The target is a CGCGG family rSAM-modified RiPP protein from Natrinema.

Target sequence: MTDDSGAESATRREHDASWSANLEGPEHAMDRDLIVEQSKDAIAQTAAGYHVNLVTHGDHGHPETYLWDELEAAFDDVRLEYVDRCGCGGHVTRVHVGGD

Starting minibinder: SFEAYRIFREYLRRIERIAREDGGVKLESEFEMKEGRIVEFRVVASEENYDEIDYIFDELYKRMDKVPGWDVFAFVREQ

Predicted starting complex, target first:
């Protein structure tokens, strides 16, 4: 289906560089499932050999409790790590997208 | 490091210039933290300018990948 938040979409291009996805907006504070959905979209738009930093809204707590299992289930060749941002409000999951 | 600071300042000036000259771009926040070794930019862009900022940030990521020990959080969102 092509119906992804059509009026306010993230990027629609594949990133051939590492990048960060901002998932700490007001819409994310109210909707944890949206964080999971957009995390998967961001990973799918990241070229092999690069990473994406998923910056998730702090209201949902540490992403390992709700996000990481979903990502590992959806993608075969990803490596997750938590990045300490020194007292920032959001949480950072760095997803390394596998490559050959 | 001095190289990370130079890159941060270069991109800060580029974004500030675009924001000053184009009402469709607004720099919401920026900072560089030496102890935390982070470069951060938050930009709001119109649909018309979004891709320009997004590609500038790709360039920033590629340059900062060459500076070990630094993290970059450069975000553009559509207005």
């Amino acid at each position: 289906m092509t119906d992804d938040s059509g009026a306010e979409s993230a990027t629609r291009r594949e990133h051939d560089a590492s990048w960060s996805a901002n998932l700490e907006g007001p819409e994310h504070a109210m909707d944890r499932d949206l964080i999971v959905e957009q995390s998967k979209d961001a990973i799918a738009q990241t070229a092999a050999g690069y990473h994406v930093n998923l910056v998730t809204h702090g209201d949902h707590g540490h992403p390992e409790t709700y996000l990481w299992d979903e990502l590992e289930a959806a993608f075969d060749d990803v490596r997750l790590e938590y990045v300490d941002r020194c007292g920032c409000g959001g949480h950072v999951t760095r997803v390394h997208v596998g490559g050959d | 490091s001095f190289e990370a600071y130079r890159i941060f300042r270069e991109y800060l000036r580029r974004i500030e210039r675009i924001a000053r000259e184009d009402g469709g771009v607004k720099l919401e926040s920026e900072f560089e933290m030496k102890e935390g070794r982070i470069v951060e930019f938050r930009v709001v862009a119109s649909e018309e300018n979004y891709d320009e900022i997004d590609y500038i940030f790709d360039e920033l990521y590629k340059r900062m990948d060459k500076v070990p020990g630094w993290d970059v959080f450069a975000f553009v969102r559509e207005q």

All structures and outcomes here are computed predictions, and none has been tested in the laboratory.

## Variant 1: D71L+Q79K

The D71L+Q79K variant probably bound far less strongly than the starting design, and was dropped. Binder D71, on strand 3, had formed a salt bridge with target R94, while Q79 had no lasting contact. The variant could not be placed reliably on the target. Losing the acid is a plausible cause, though neither edit was tried alone.

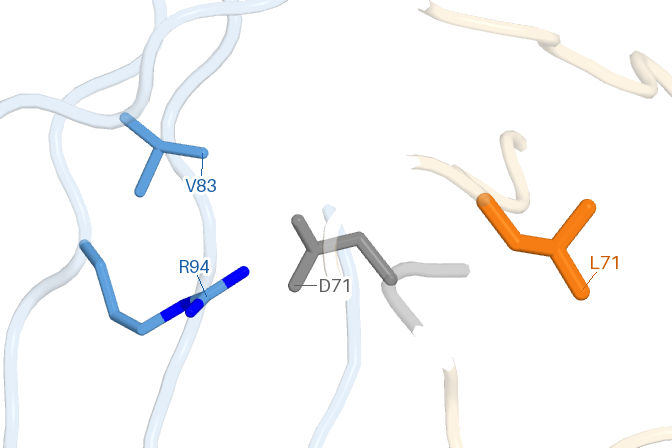
D71L near target V83 and R94, overlaid on the earlier pose, with the old side chain gray, the new one orange and target residues blue. Here and below, any dashes link polar atoms that lie close in one sampled model; the text counts only contacts that most of the models share.

## Variant 2: L60F+D65E

In this model, L60F+D65E appeared to improve binding, and it became the best design so far. Both positions lie in helix 2, and 60 stayed out of contact. D65 had only grazed target S18, whereas the longer glutamate hydrogen-bonded to it. The binder also repositioned, losing R42's salt bridge with target E24 while K34, E40 and R42 engaged target D84, G87 and C88, respectively. Either edit could have contributed.

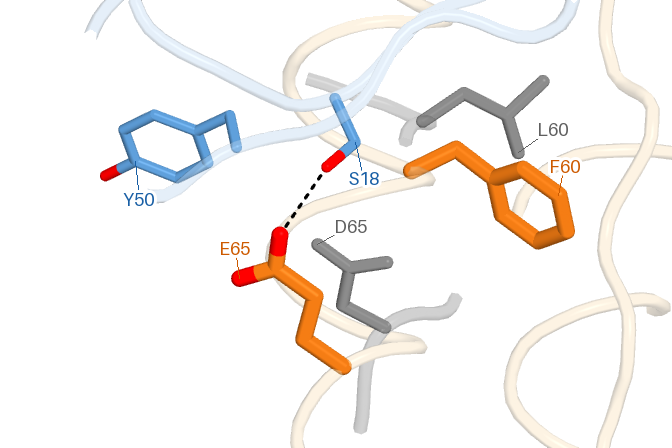
D65E and L60F with target S18 and Y50.

## Variant 3: Y55F+K62R

All told, the Y55F+K62R variant was predicted to bind more weakly, and was set aside. In helix 2, F55 rested against target R13 just as the tyrosine had. R62 stayed against target A17 but lacked the lysine's salt bridge and hydrogen bond to target D16. The new contacts with target D84, G87 and C88 also disappeared, which may have added to the cost.

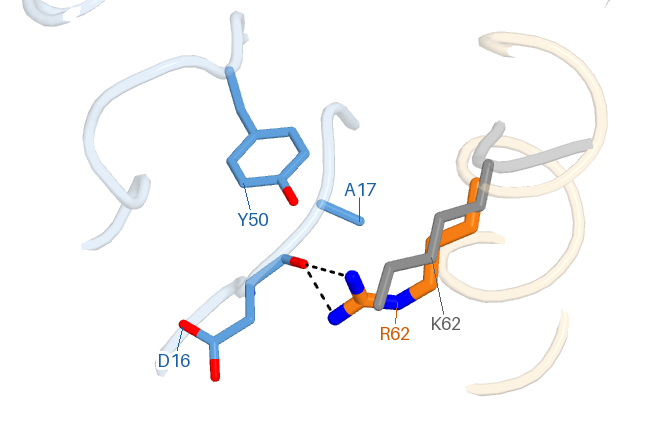
K62R with target D16, A17 and Y50.

## Variant 4: K34R+K62R

K34R+K62R seemed favorable to predicted binding, and both edits were kept. This time R62 preserved the bonds to target D16, so arginine could evidently serve here, casting suspicion on Y55F in variant 3. In a binder loop, R34 gave up the lysine's bonds to target D84 and R85. The contacts do not explain the gain.

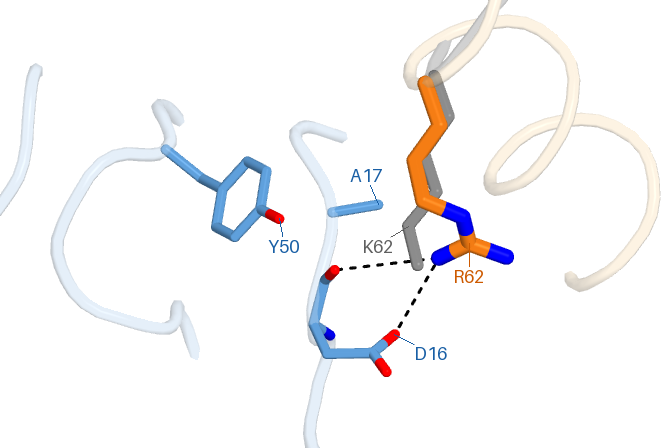
K62R beside target D16, A17 and Y50.

## Variant 5: M33P+E78V

For the M33P+E78V variant, binding probably deteriorated sharply, and it was discarded. Valine removed the salt bridge from binder E78, on strand 3, to target R12. Loop position 33 touched the target in neither form, but proline may have strained the binder's backbone. The two effects could not be separated.

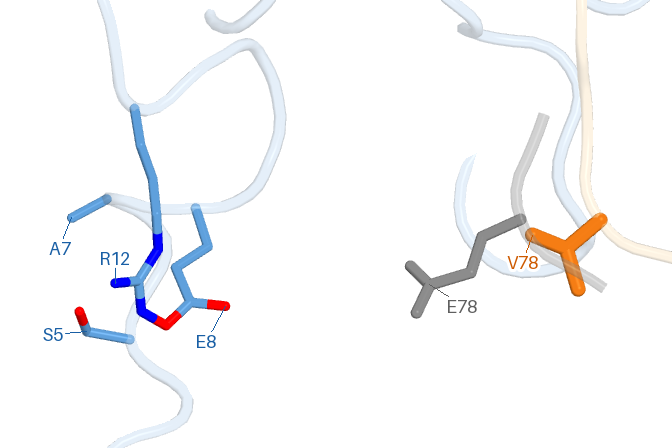
E78V with target S5, A7, E8 and R12.

## Variant 6: D51N+R62P

D51N+R62P severely compromised predicted affinity and was not kept. Binder D51 had been paired with target R12, and R62 with target D16. With both charges gone, no dependable binding arrangement emerged. Proline within helix 2 is the likelier culprit, since it cannot donate the backbone hydrogen bond a helix needs.

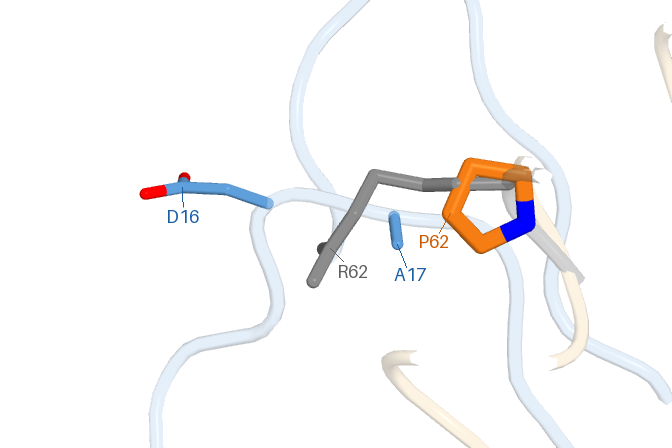
R62P with target D16 and A17.

## Variant 7: E40R+Y50F

The E40R+Y50F variant probably bound much less strongly, and was dropped. On strand 2, E40 had hydrogen-bonded to the backbone of target G87; arginine bonded to that of C86 instead and lay against G87. Binder position 50 still leaned on target R12. The binder moved, losing hydrogen bonds from Y61 to target N53 and from V72 to target R94. A positive charge near target R85 may have been unwelcome.

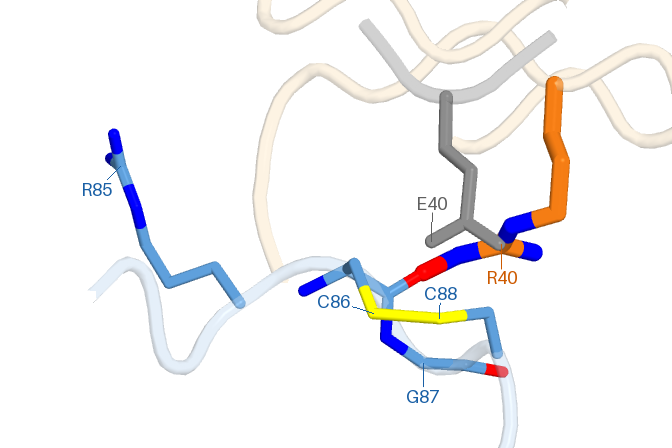
E40R with target R85, C86, G87 and C88.

## Variant 8: S46T+D51A

In this model, S46T+D51A appeared to make a better binder, and it became the best design so far. Loop position 46 made no persistent contact before or after. Alanine removed the salt bridge from position 51 to target R12, while binder E40 and D71 both gained salt bridges with target R85. Releasing R12 may have let the binder settle more favorably elsewhere, and alanine also suits a helix.

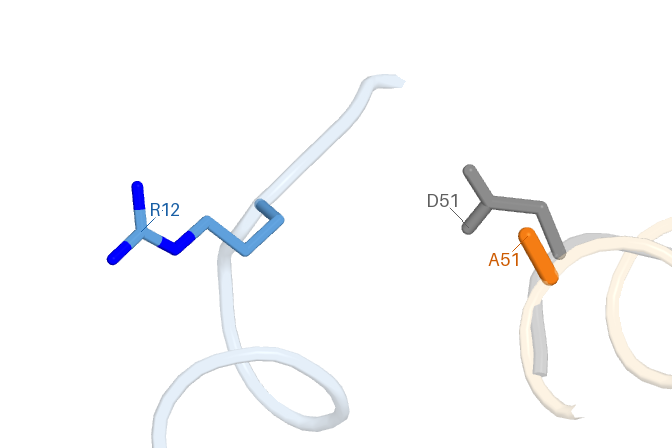
D51A with target R12.

## Variant 9: G36A+A51D

Overall, the G36A+A51D variant was predicted to bind far more weakly, and was rejected. The restored aspartate only brushed target R12, and loop position 36 remained out of contact. The binder shifted, separating its Y61 from target N53, E65 from target Y50 and D71 from target R85. Either the aspartate or the loss of a flexible glycine could have been responsible.

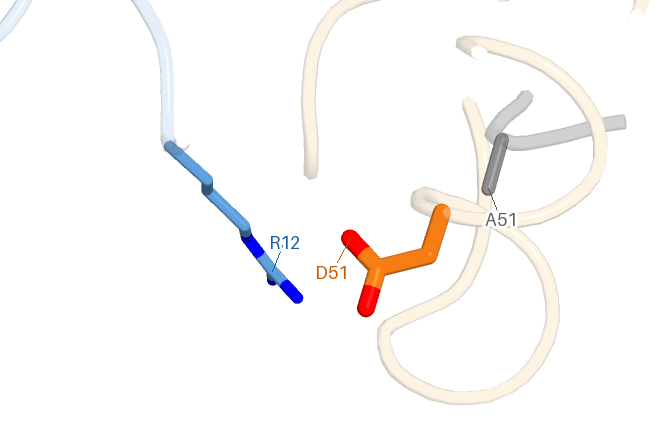
A51D with target R12.

## Variant 10: E30K+I38T

E30K+I38T seemed inconsequential for predicted binding, and was not carried forward. Position 30, on strand 1, had no lasting target contact with either charge. On strand 2, threonine lost the isoleucine's faint touch with target R85, which apparently mattered little.

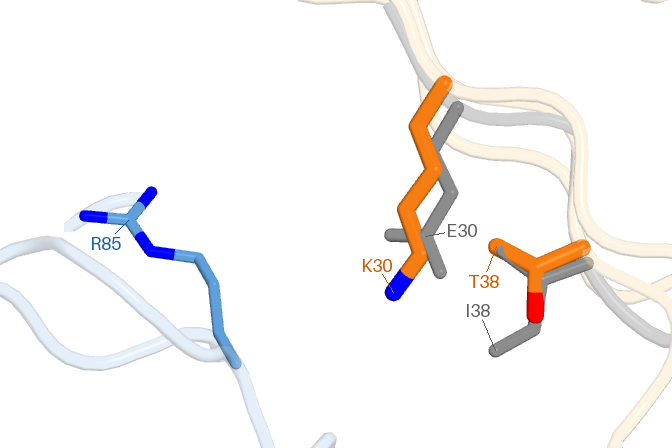
I38T and E30K with target R85.

## Variant 11: M33P+A51D

For the M33P+A51D variant, binding probably worsened greatly, and it was discarded. P33 again made no contact. D51 regained its salt bridge with target R12, yet the contacts with target N53, Y50 and R85 lost in variant 9 were lost again. That repetition implicated the aspartate, although the proline had also appeared in an earlier setback.

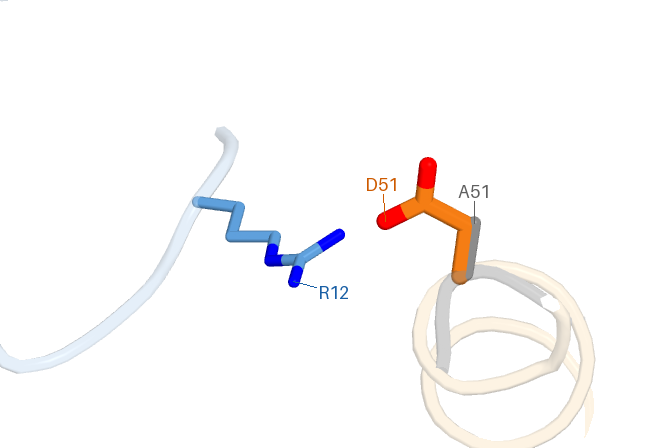
A51D with target R12, the old binder overlaid on the new pose.

## Variant 12: I38T+A51D

I38T+A51D cut predicted affinity steeply and was dropped. T38 lost its light contact with target R85, and D51 again paired with target R12. Binder E65 left target Y50, D71 left R85, and V72 lost its backbone hydrogen bond to R94. Since I38T had been tolerated in variant 10, A51D was the likely cause. Its salt bridge seemed to come at the expense of more useful contacts.

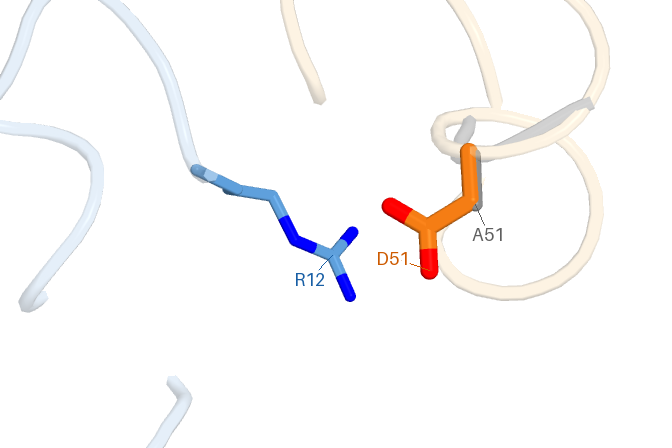
A51D near target R12, with the old binder superimposed on the new pose.

## Variant 13: I38T+A45V

The I38T+A45V variant probably bound far less tightly, and was set aside. Neither new strand 2 residue held a target contact. Even so, binder E40 and D71 both lost target R85, and V72 lost its bond to R94. Given the earlier tolerance of I38T, the bulkier valine may have disturbed the binder's own packing.

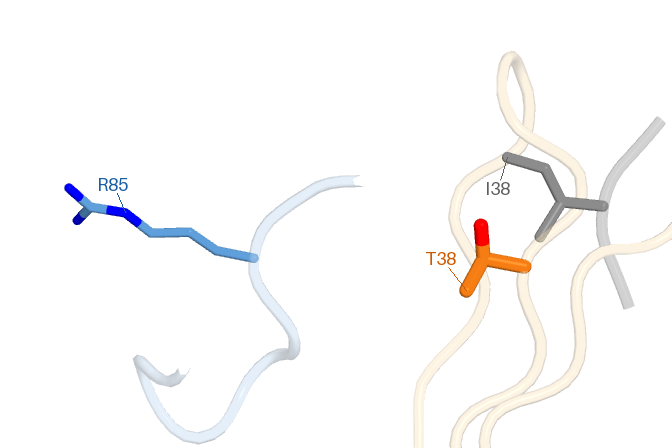
I38T with target R85.

## Variant 14: R77G+E78V

In this model, R77G+E78V appeared to make a much worse binder, and it was not kept. On strand 3, R77 had lain against target N22, which glycine scarcely reached. E78 had skimmed target D4 and S5, whereas valine skimmed N22. Glycine may have loosened the strand, but E78V was shared with variant 5 and remained suspect too.

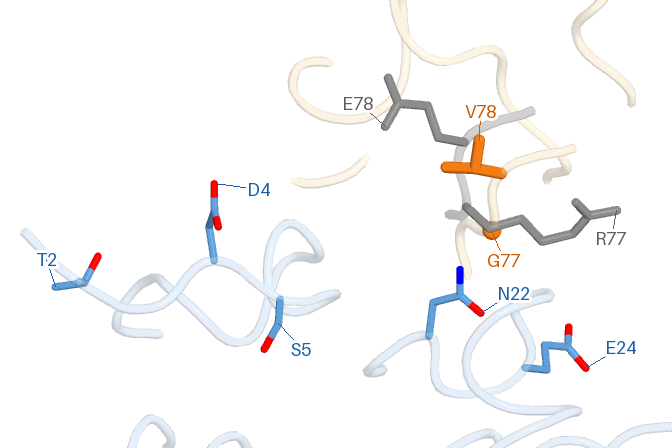
E78V and R77G with target T2, D4, S5, N22 and E24.

## Variant 15: I38T+N49S

On balance, the I38T+N49S variant was predicted to bind about as well, and the best design so far stood. Threonine again gave up the marginal contact with target R85, and loop position 49 stayed clear of the target. Binder R42 gained contact with target C88, without apparent benefit.

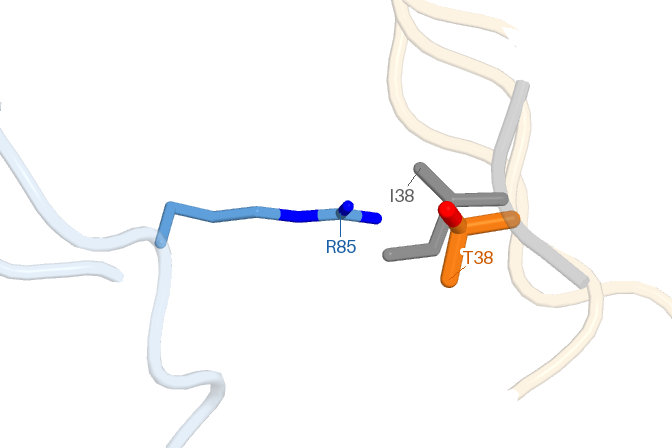
I38T beside target R85.

## Variant 16: D58G+D71E

D58G+D71E seemed highly unfavorable to predicted binding, and was rejected. In helix 2, D58 had formed a salt bridge with target R13, hydrogen-bonded to H15 and nestled against A17. Glycine did none of this and may have weakened the helix. The longer E71 kept target R94 but lost R85, and binder Y55 and F73 parted from target R13 and V55. Both edits plausibly contributed.

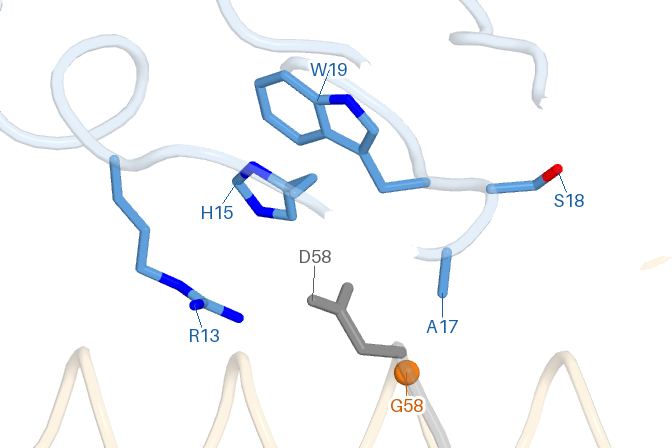
D58G with target R13, H15, A17, S18 and W19.

## What the predictions favor

The best design overall was variant 8, carrying K34R+S46T+D51A+L60F+K62R+D65E. It was predicted to bind far better than the start, with a confidently modelled interface.

Final sequence: SFEAYRIFREYLRRIERIAREDGGVKLESEFEMREGRIVEFRVVATEENYAEIDYIFDEFYRRMEKVPGWDVFAFVREQ

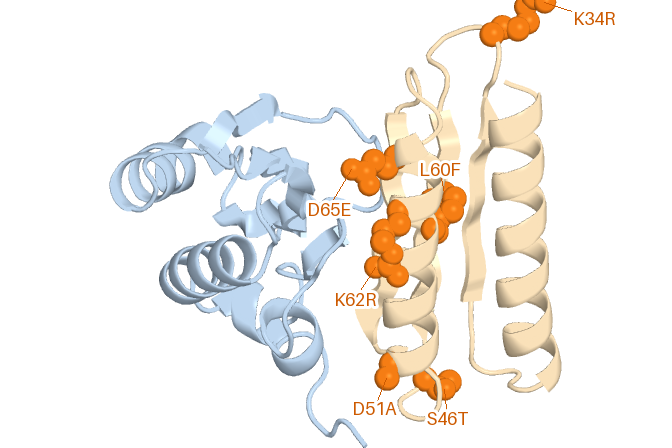
The whole final complex, target pale blue and binder pale orange, with side chains that differ from the start as orange spheres.

The predictions favored an interface carried mainly by helix 2 and strand 3, with acids facing the target's arginines: binder D54 and D58 at R13, E40 and D71 at R85, and D71 also at R94. Aromatic side chains covered the target's strands, with binder Y61 over S18 and W19 and hydrogen-bonded to S20 and N53, F73 against V55 and V92, and F75 against S20, N22 and V55. The backbones of binder V72 and A74 bonded to target R94 and S20. Around these, binder Y55 met target R13, R62 met A17, E65 met Y50 and R77 met N22. Several of these positions were never varied, so their importance rests on contacts alone.

Binder positions 30, 38 and 49 tolerated the changes tried. The clearest preference was for alanine over aspartate at 51, even though aspartate could pair with target R12. With less certainty, since edits came in pairs, the predictions argued against proline at 33 or 62, glycine at 58 or 77, valine at 45 or 78, arginine at 40, and replacing Y55 or D71.